# Editing a nanobody against an Acetobacter Arc-like protein

The target was an Arc-like DNA binding domain-containing protein from Acetobacter.

Target sequence: MSNSESQLHVRVPARLKAEIESAAKASGRSMNAEIVYRLESGIPDDSPGLRFLKEEAAELEFQIDGLKRERAEQSAQVKDYEKIGGDLVASAILRMEIRATTARLVEAESRLRRIRRVIDGC

Starting nanobody, numbered sequentially along the chain: DVQLVESGGGVVQPGGSLRLSCVASGYSGSIRIPGWYRQAPGKEREKVAHIVTRRLIVYADSAKGRFTISRDESKNTVYLQMNSLRPEDTAAYYCRAIFRGDSPDYWGQGTLVTVSS

Co-folded model of the target and the binder:
């Protein structure tokens, strides 16, 4: 009695039932075995929503790399200009461009951290 | 063995025009922050124009509206178009540039511009 299986009665959306039926058939497991397998595994759902977030994270990573390179070039340029006794107003303009690039970088990094928290929580 | 060679100087009447060229040779990279300077007899060398970035060009007050600095990267050449020339523009004109890779800055030998009636 203590080792017997128990019944669980739940209502599920029709699309999820069909998905589990398809996965069970593909794996050669019964519906019960497929459900138990998923519950015990805690398998992350590779849903369209999760795929979208992963794609957005990859795009942000690419953007962040580009912004870092742009900021490094801007920094090198202002150093070179000031080395030759550059104009004060022109130097200030160059430094404002660095601040603008930095603000874009901070925003992109913040957005990436939020997306990764959601991905990792799945 | 990097060299900057200026050309295009000469004698011209007031109101005339000249175009100076500065060709960089002995270098496989791009010129950074090319500029023109000038030195009149008995005076200190002064800035005339710099290309700081593609969108940021700085001119001395005495050059604004009359002089235009430009570059042709495919030829490693920097130009100074000088219009509405005045006798006080008479000077030796020098090209200066920094090359990528933390090289020292370089100067050309100068080209003489004389504006006289």
């Amino acid at each position: 009695m203590s080792n017997s299986e128990s019944q669980l009665h739940v209502r599920v959306p029709a699309r999820l039932k069909a998905e589990i039926e398809s996965a069970a058939k593909a794996s050669g497991r019964s519906m019960n075995a497929e459900i138990v397998y998923r519950l015990e595994s805690g398998i992350p759902d590779d849903s369209p929503g999760l795929r979208f977030l992963k794609e957005e994270a990859a795009e942000l990573e690419f953007q962040i790399d580009g912004l870092k390179r742009e900021r490094a070039e801007q920094s090198a340029q202002v150093k070179d200009y000031e080395k030759i006794g550059g104009d004060l107003v022109a130097s200030a303009i160059l430094r404002m461009e660095i601040r603008a690039t930095t603000a874009r970088l901070v925003e992109a990094e913040s957005r990436l951290r939020r997306i990764r928290r959601v991905i990792d929580g799945c | 063995d990097v060299q900057l060679v200026e050309s295009g100087g000469g004698v011209v009447q007031p109101g005339g025009s000249l175009r100076l060229s500065c060709v960089a040779s002995g270098y496989s990279g791009s010129i950074r922050i090319p500029g023109w300077y000038r030195q009149a007899p008995g005076k200190e060398r002064e800035k005339v124009a710099h290309i700081v970035t593609r969108r940021l060009i700085v001119y001395a007050d005495s050059a604004k509206g009359r002089f235009t600095i430009s570059r042709d990267e495919s030829k490693n050449t920097v130009y100074l178009q000088m219009n509405s020339l005045r006798p006080e523009d008479t000077a030796a004109y020098y090209c200066r540039a920094i090359f990528r890779g933390d090289s020292p800055d370089y100067w050309g030998q100068g080209t003489l511009v004389t504006v006289s009636s």

All structures and changes in binding described here were computed predictions, not experimental observations.

## CDR1 and its neighbours

In round 1, p.Ile33Glu ranked worse than the starting design. Ile33, in CDR1, had rested against the target's Asp80 and Tyr81, and the variant could not be placed reliably on the target. Glutamate probably suited this spot poorly because it replaced a hydrophobic surface with a negative charge beside an aspartate.

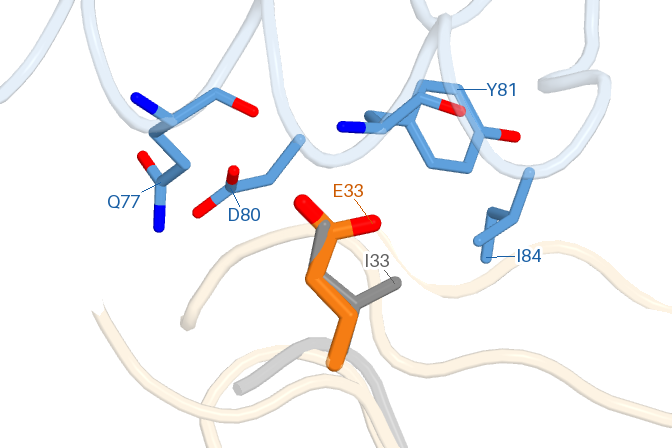
Close-up of p.Ile33Glu laid onto the earlier design's pose near target Asp80 and Tyr81, with the old side chain gray, the new one orange and target residues blue. Each close-up shows one of several predicted models, with close polar atoms joined by dashes; some don't hold up in repeat predictions, and the text doesn't count them.

Round 2 combined p.Ile33Leu/p.Thr53Leu/p.Arg96Asn and ranked worse. The edits reshaped the CDR1 side chain against target Asp80 and Tyr81, enlarged a CDR2 residue that only grazed target Gln77 and Leu94, and shortened the CDR3 arginine lying on target Ile84. No dependable pose emerged, and the blame could not be divided.

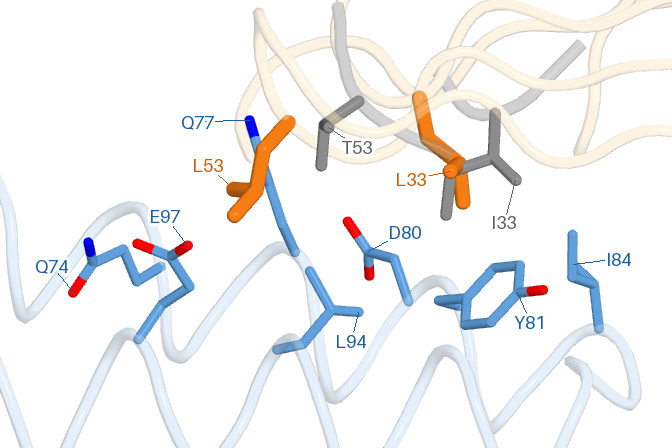
Close-up of p.Ile33Leu/p.Thr53Leu with target Gln77, Asp80, Tyr81 and Leu94.

The CDR2 edits of round 3, p.Val52Asp/p.Leu56Phe/p.Val58Pro, ranked worse. Val52 had lain against target Tyr81 and Leu94, its backbone hydrogen-bonded to Gln77. Leu56 had covered target Ala90, Ile93 and Leu94, and Val58 had met target Asp87. The variant's placement was uncertain; a charge in a hydrophobic patch, a bulky ring or a proline-constrained backbone could each have been responsible.

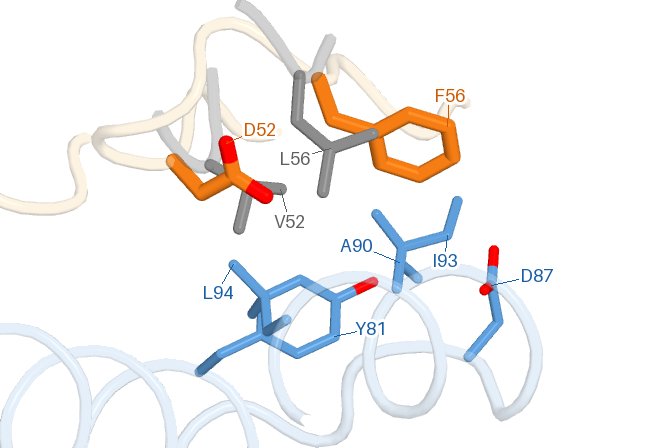
Close-up of p.Val52Asp/p.Leu56Phe with target Tyr81, Ala90, Ile93 and Leu94.

With p.Arg96Lys, round 4 ranked worse. Arg96 had leaned on target Ile84, and the lysine variant gave no trustworthy complex. Since the charge was preserved, arginine's reach or its flat, hydrogen-bonding guanidinium group seemed to matter.

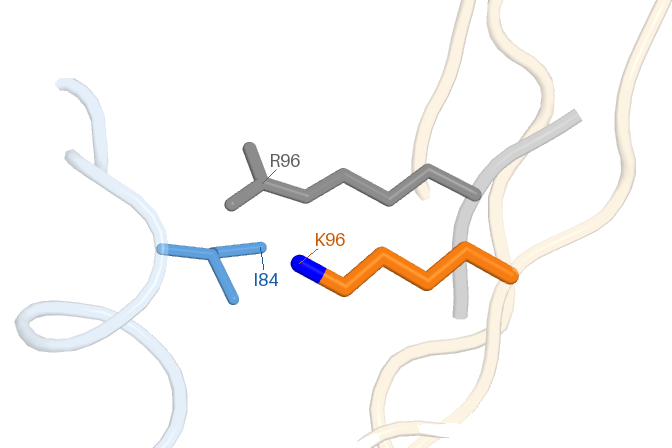
Close-up of p.Arg96Lys with target Ile84.

Round 5 tested p.Thr53Met, which ranked worse. Thr53 had only brushed target Gln77 and Leu94, and methionine left the binding geometry unresolved. Together with the leucine of round 2, this suggested that the position had little room for a long hydrophobic side chain.

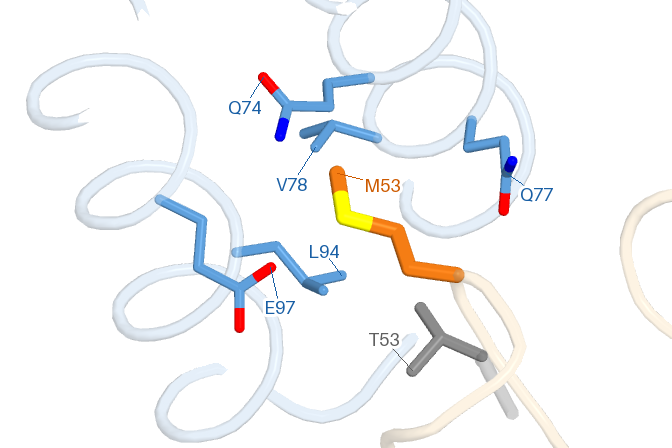
Close-up of p.Thr53Met with target Gln77, Leu94 and Glu97.

In round 6, p.Ser28Thr/p.Ile33Val/p.Pro34Ala ranked better and became the running best. Val33 kept the contacts with target Asp80 and Tyr81 and added Ile84, which Ala34 also touched lightly. Position 28 made no lasting contact before or after.

The surroundings shifted too. The binder's Arg32 settled against target Asp80 and its His50 against Tyr81, while framework Tyr37 hydrogen-bonded to the backbone of target Ile84. Binder Lys47 lost its bond to the target's Gly85 backbone, and Leu56 left target Ile93. A smaller side chain and the removal of proline may have let CDR1 sit more snugly, but no edit was isolated.

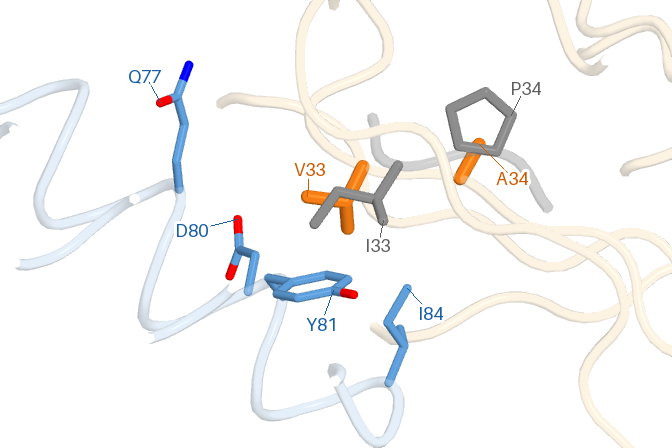
Close-up of p.Ile33Val/p.Pro34Ala with target Asp80, Tyr81 and Ile84.

## Across the three loops

Round 7, p.Arg54Asn/p.Val58Thr/p.Asp102Asn, ranked far worse than the running best. Of the replaced residues, only Val58 had held a steady contact, with target Asp87, and threonine kept its shape while adding a hydroxyl. The variant had no reliable pose, and the old contacts did not explain so large a drop.

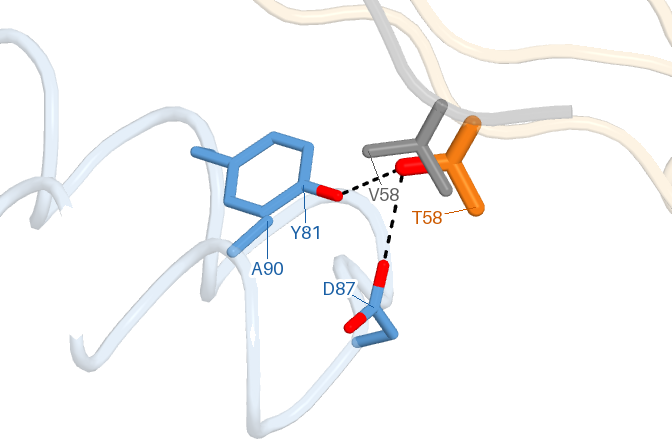
Close-up of p.Val58Thr with target Tyr81, Asp87 and Ala90.

For round 8, p.Val33Tyr/p.Leu56Pro/p.Ser103Asp ranked far worse. Tyrosine brought a large ring where Val33 had fitted against target Asp80, Tyr81 and Ile84. Proline replaced the leucine covering target Ala90 and Leu94, and aspartate replaced a CDR3 serine that skimmed target Lys83. Crowding or lost hydrophobic packing were plausible causes, though no credible complex was available to check.

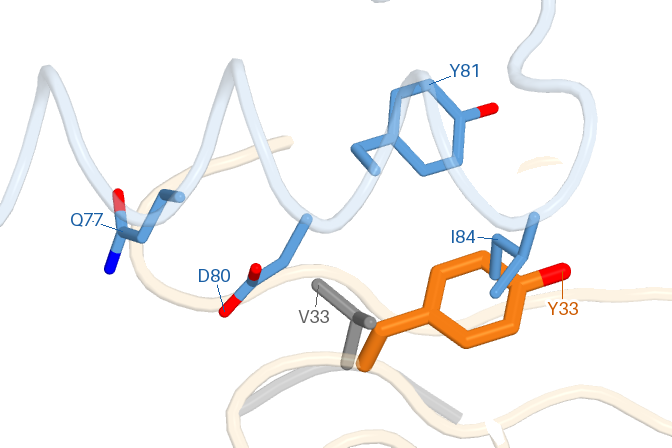
Close-up of p.Val33Tyr laid onto the earlier design's pose, with target Asp80, Tyr81 and Ile84.

The single edit of round 9, p.Phe99Ile, ranked worse. Phe99 in CDR3 had made only glancing contact with target Asp80, and isoleucine made none that persisted. Backbone hydrogen bonds appeared from binder Val52 to target Gln77 and from binder Ser103 to target Lys83, so the contacts hardly accounted for the result. The ring may have supported the loop's shape.

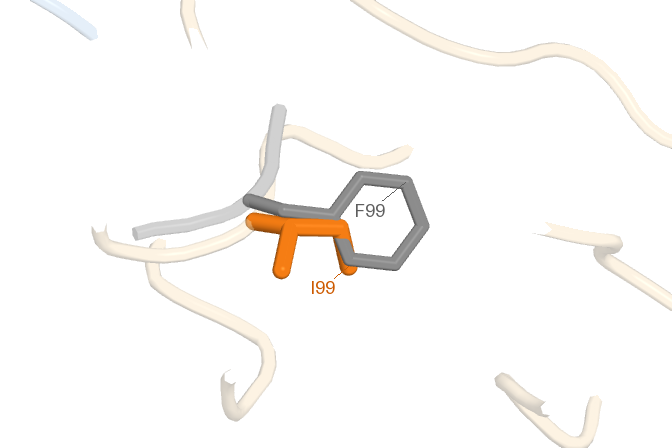
Close-up of p.Phe99Ile, with no target residue close enough to be drawn.

Round 10 brought p.Arg32Tyr/p.Val33Ile/p.His50Asn and ranked far worse. Arg32 had formed salt bridges with target Glu73 and Asp80 while lying along Ala76 and Gln77. His50 had hydrogen-bonded to target Tyr81 and rested on it and Ile84, partners it shared with Val33. The variant could not be positioned with confidence. Losing the positive charge between acidic residues was a likely cost, although it could not be separated from the other edits.

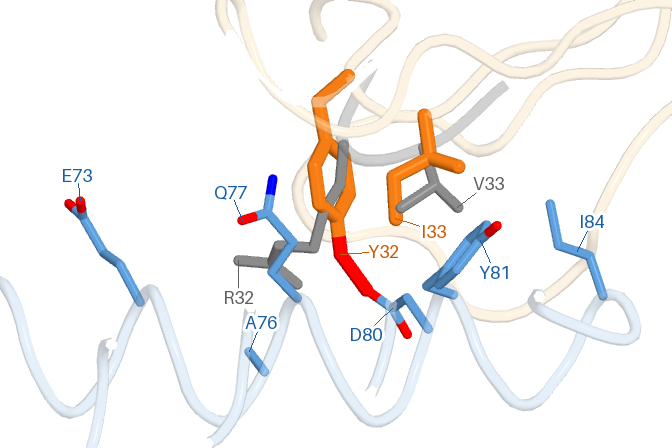
Close-up of p.Arg32Tyr/p.Val33Ile with target Glu73, Asp80, Tyr81 and Ile84.

## CDR2 beside the target's Gln77

In round 11, p.Arg54Asn/p.Arg55Gly/p.Val58Thr ranked better and was carried forward. Where Arg54 had found no steady partner, Asn54 lay against target Gln77 and hydrogen-bonded to Glu97. Position 55 stayed free of stable contacts, and Thr58 exchanged valine's packing on target Asp87 for light contact with Tyr81, Asp87 and Ala90. Binder Thr53 moved onto target Gln77, while Val52 lost target Leu94.

The same edits at 54 and 58 had ranked far worse in round 7, with p.Asp102Asn in place of p.Arg55Gly. Glycine may have let the loop turn so that Asn54 reached its partners, or losing Asp102 may have been costly; the comparison could not distinguish these readings.

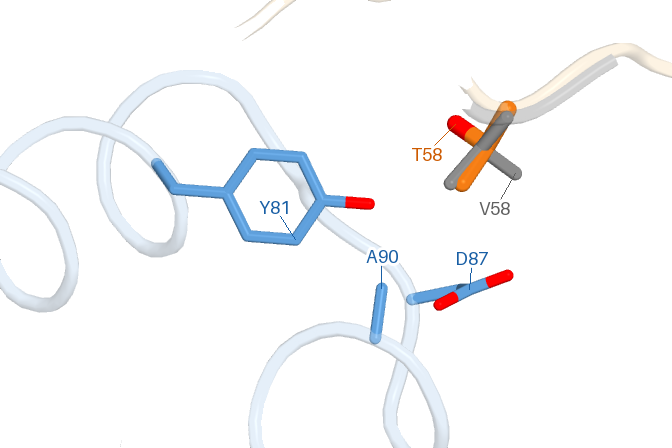
Close-up of p.Val58Thr with target Tyr81, Asp87 and Ala90.

Round 12 made the edit p.Thr53Ser, which ranked better and joined the running best. Threonine had pressed against target Gln77, whereas serine hydrogen-bonded to it. Removing the methyl group probably let the hydroxyl approach the amide, consistent with the poorer showing of the larger leucine and methionine.

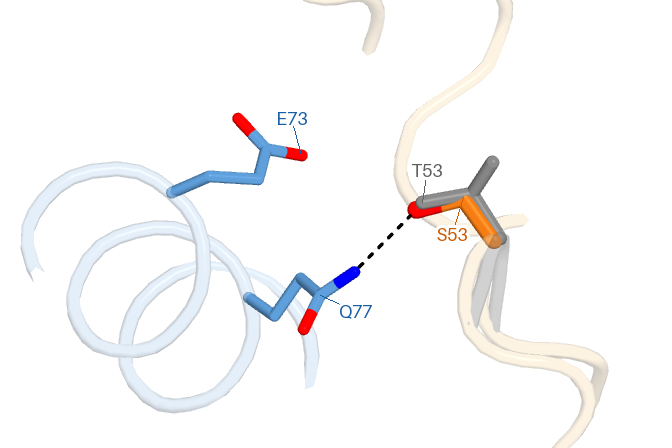
Close-up of p.Thr53Ser with target Glu73 and Gln77.

## CDR3 and CDR2 along the target's helices

The combination in round 13, p.Leu56Gln/p.Arg96Gly/p.Asp105Lys, ranked far worse. Glutamine put a polar group where Leu56 had met target Ala90 and Leu94. Glycine removed Arg96's side chain, which by then both rested on target Ile84 and hydrogen-bonded to its backbone. Lysine reversed the charge of Asp105, at the fringe of target Lys83 and Ile84. Any of these might have explained the lack of a convincing pose.

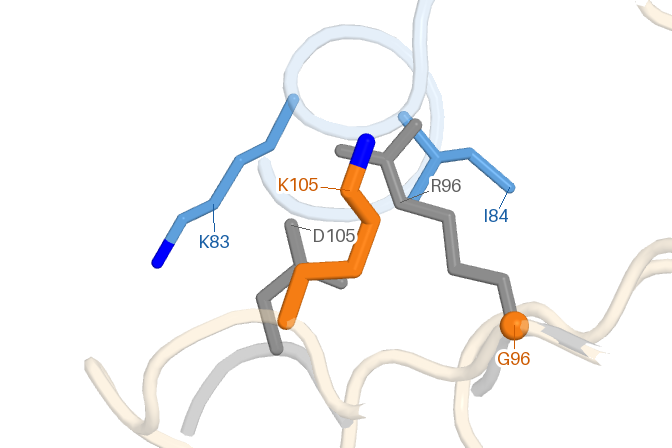
Close-up of p.Arg96Gly/p.Asp105Lys laid onto the earlier design's pose, with target Lys83 and Ile84.

Round 14, p.Asn54Ile, ranked far worse. Isoleucine found target Leu94 but gave up asparagine's contact with Gln77 and its hydrogen bond to Glu97. The polar interactions appeared to be worth much more than the new hydrophobic one, though a change in the loop's turn could also have contributed.

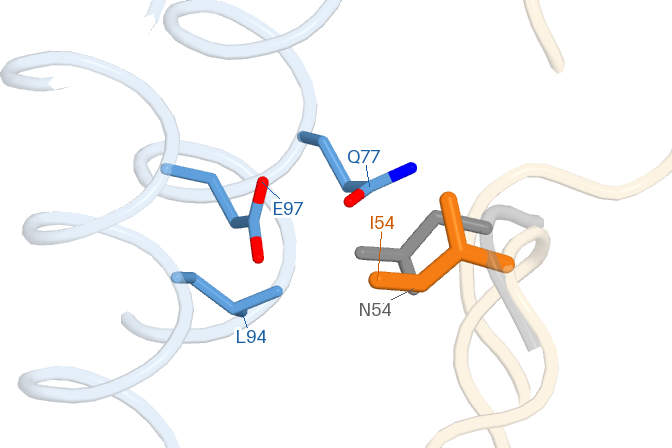
Close-up of p.Asn54Ile with target Gln77, Leu94 and Glu97.

In round 15, p.Arg96Met ranked worse. Methionine still lay on target Ile84 but could not donate arginine's hydrogen bond to the backbone. Binder Val33 and Tyr37 also lost their hold on target Ile84, and Ile98 left target Lys83, although Ser103 gained a backbone hydrogen bond to that lysine. With lysine at 96 also having ranked worse, neither packing nor charge alone seemed enough to replace arginine.

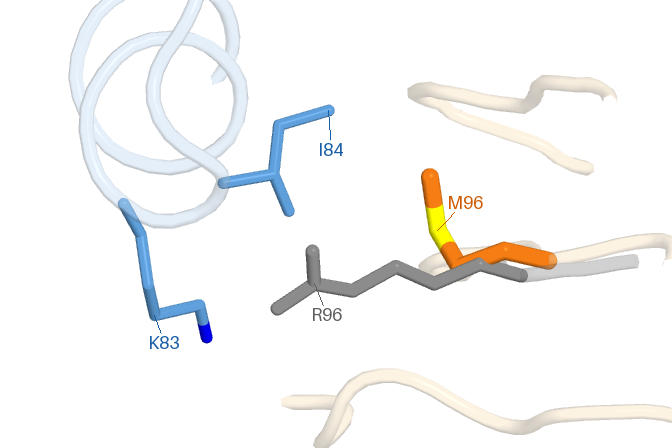
Close-up of p.Arg96Met with target Lys83 and Ile84.

Round 16 introduced p.Ala34Trp/p.Ile98Leu/p.Arg100Lys and ranked far worse. Ala34 had sat at the edge of target Ile84, Ile98 had covered target Asp80, Lys83 and Ile84, and Arg100 had formed a salt bridge with target Glu73. No well-defined complex resulted. Tryptophan's bulk was the obvious suspect, but the two conservative edits could also have disturbed the fit.

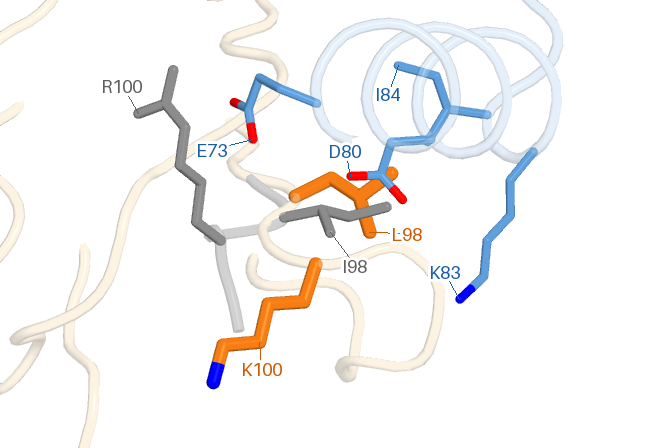
Close-up of p.Ile98Leu/p.Arg100Lys with target Glu73, Asp80, Lys83 and Ile84.

With p.Asp105Pro, round 17 ranked about the same, and the running best was kept. Proline lost aspartate's faint contacts with target Lys83 and Ile84, and binder Arg96 lost its hydrogen bond to the Ile84 backbone. Position 105 thus looked peripheral, and that bond alone was unlikely to explain arginine's advantage at 96.

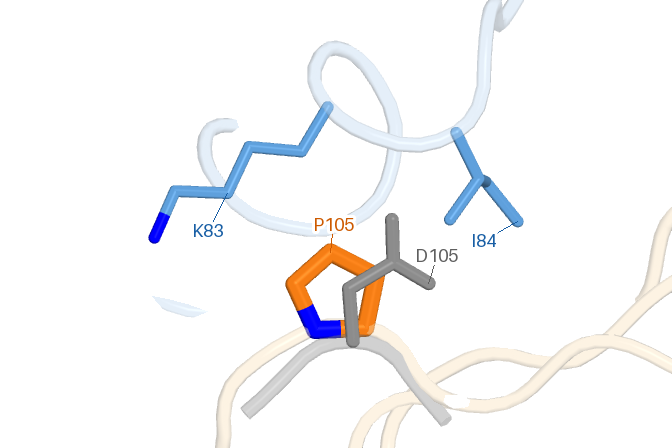
Close-up of p.Asp105Pro with target Lys83 and Ile84.

## The whole interface

The best design overall came from round 12 and carried p.Ser28Thr/p.Ile33Val/p.Pro34Ala/p.Thr53Ser/p.Arg54Asn/p.Arg55Gly/p.Val58Thr. It ranked far better than the start, with moderate confidence in its predicted interface.

Final sequence: DVQLVESGGGVVQPGGSLRLSCVASGYTGSIRVAGWYRQAPGKEREKVAHIVSNGLITYADSAKGRFTISRDESKNTVYLQMNSLRPEDTAAYYCRAIFRGDSPDYWGQGTLVTVSS

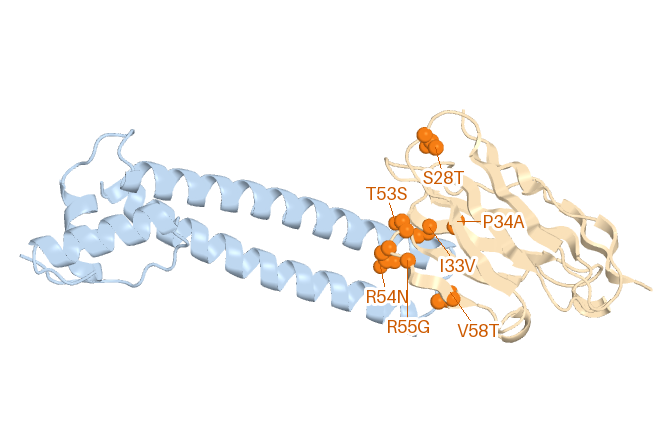
The whole final complex, with the target pale blue, the binder pale orange and side chains that differ from the start as orange spheres.

The predictions favored a binder that met the target's acidic Glu73 and Asp80 with arginines at 32 and 100, and surrounded target Tyr81 and Ile84 with compact side chains: Val33, His50, Val52 and Ile98. Binder Tyr37, His50 and Arg96 hydrogen-bonded to the target's Ile84 backbone. In CDR2, the small polar Ser53 and Asn54 bonded to target Gln77 and Glu97 respectively, Thr58 bonded to target Tyr81, and Leu56 covered the target's hydrophobic Ala90 and Leu94.

Single edits gave the clearest guidance: the predictions favored serine at 53, asparagine at 54, arginine at 96 and phenylalanine at 99. They disfavored an acid at 33 and large hydrophobic side chains at 53 or 54. Bulky rings at 33 or 34, and replacements for Arg32 or Leu56, also fared poorly, but were only tested alongside other edits.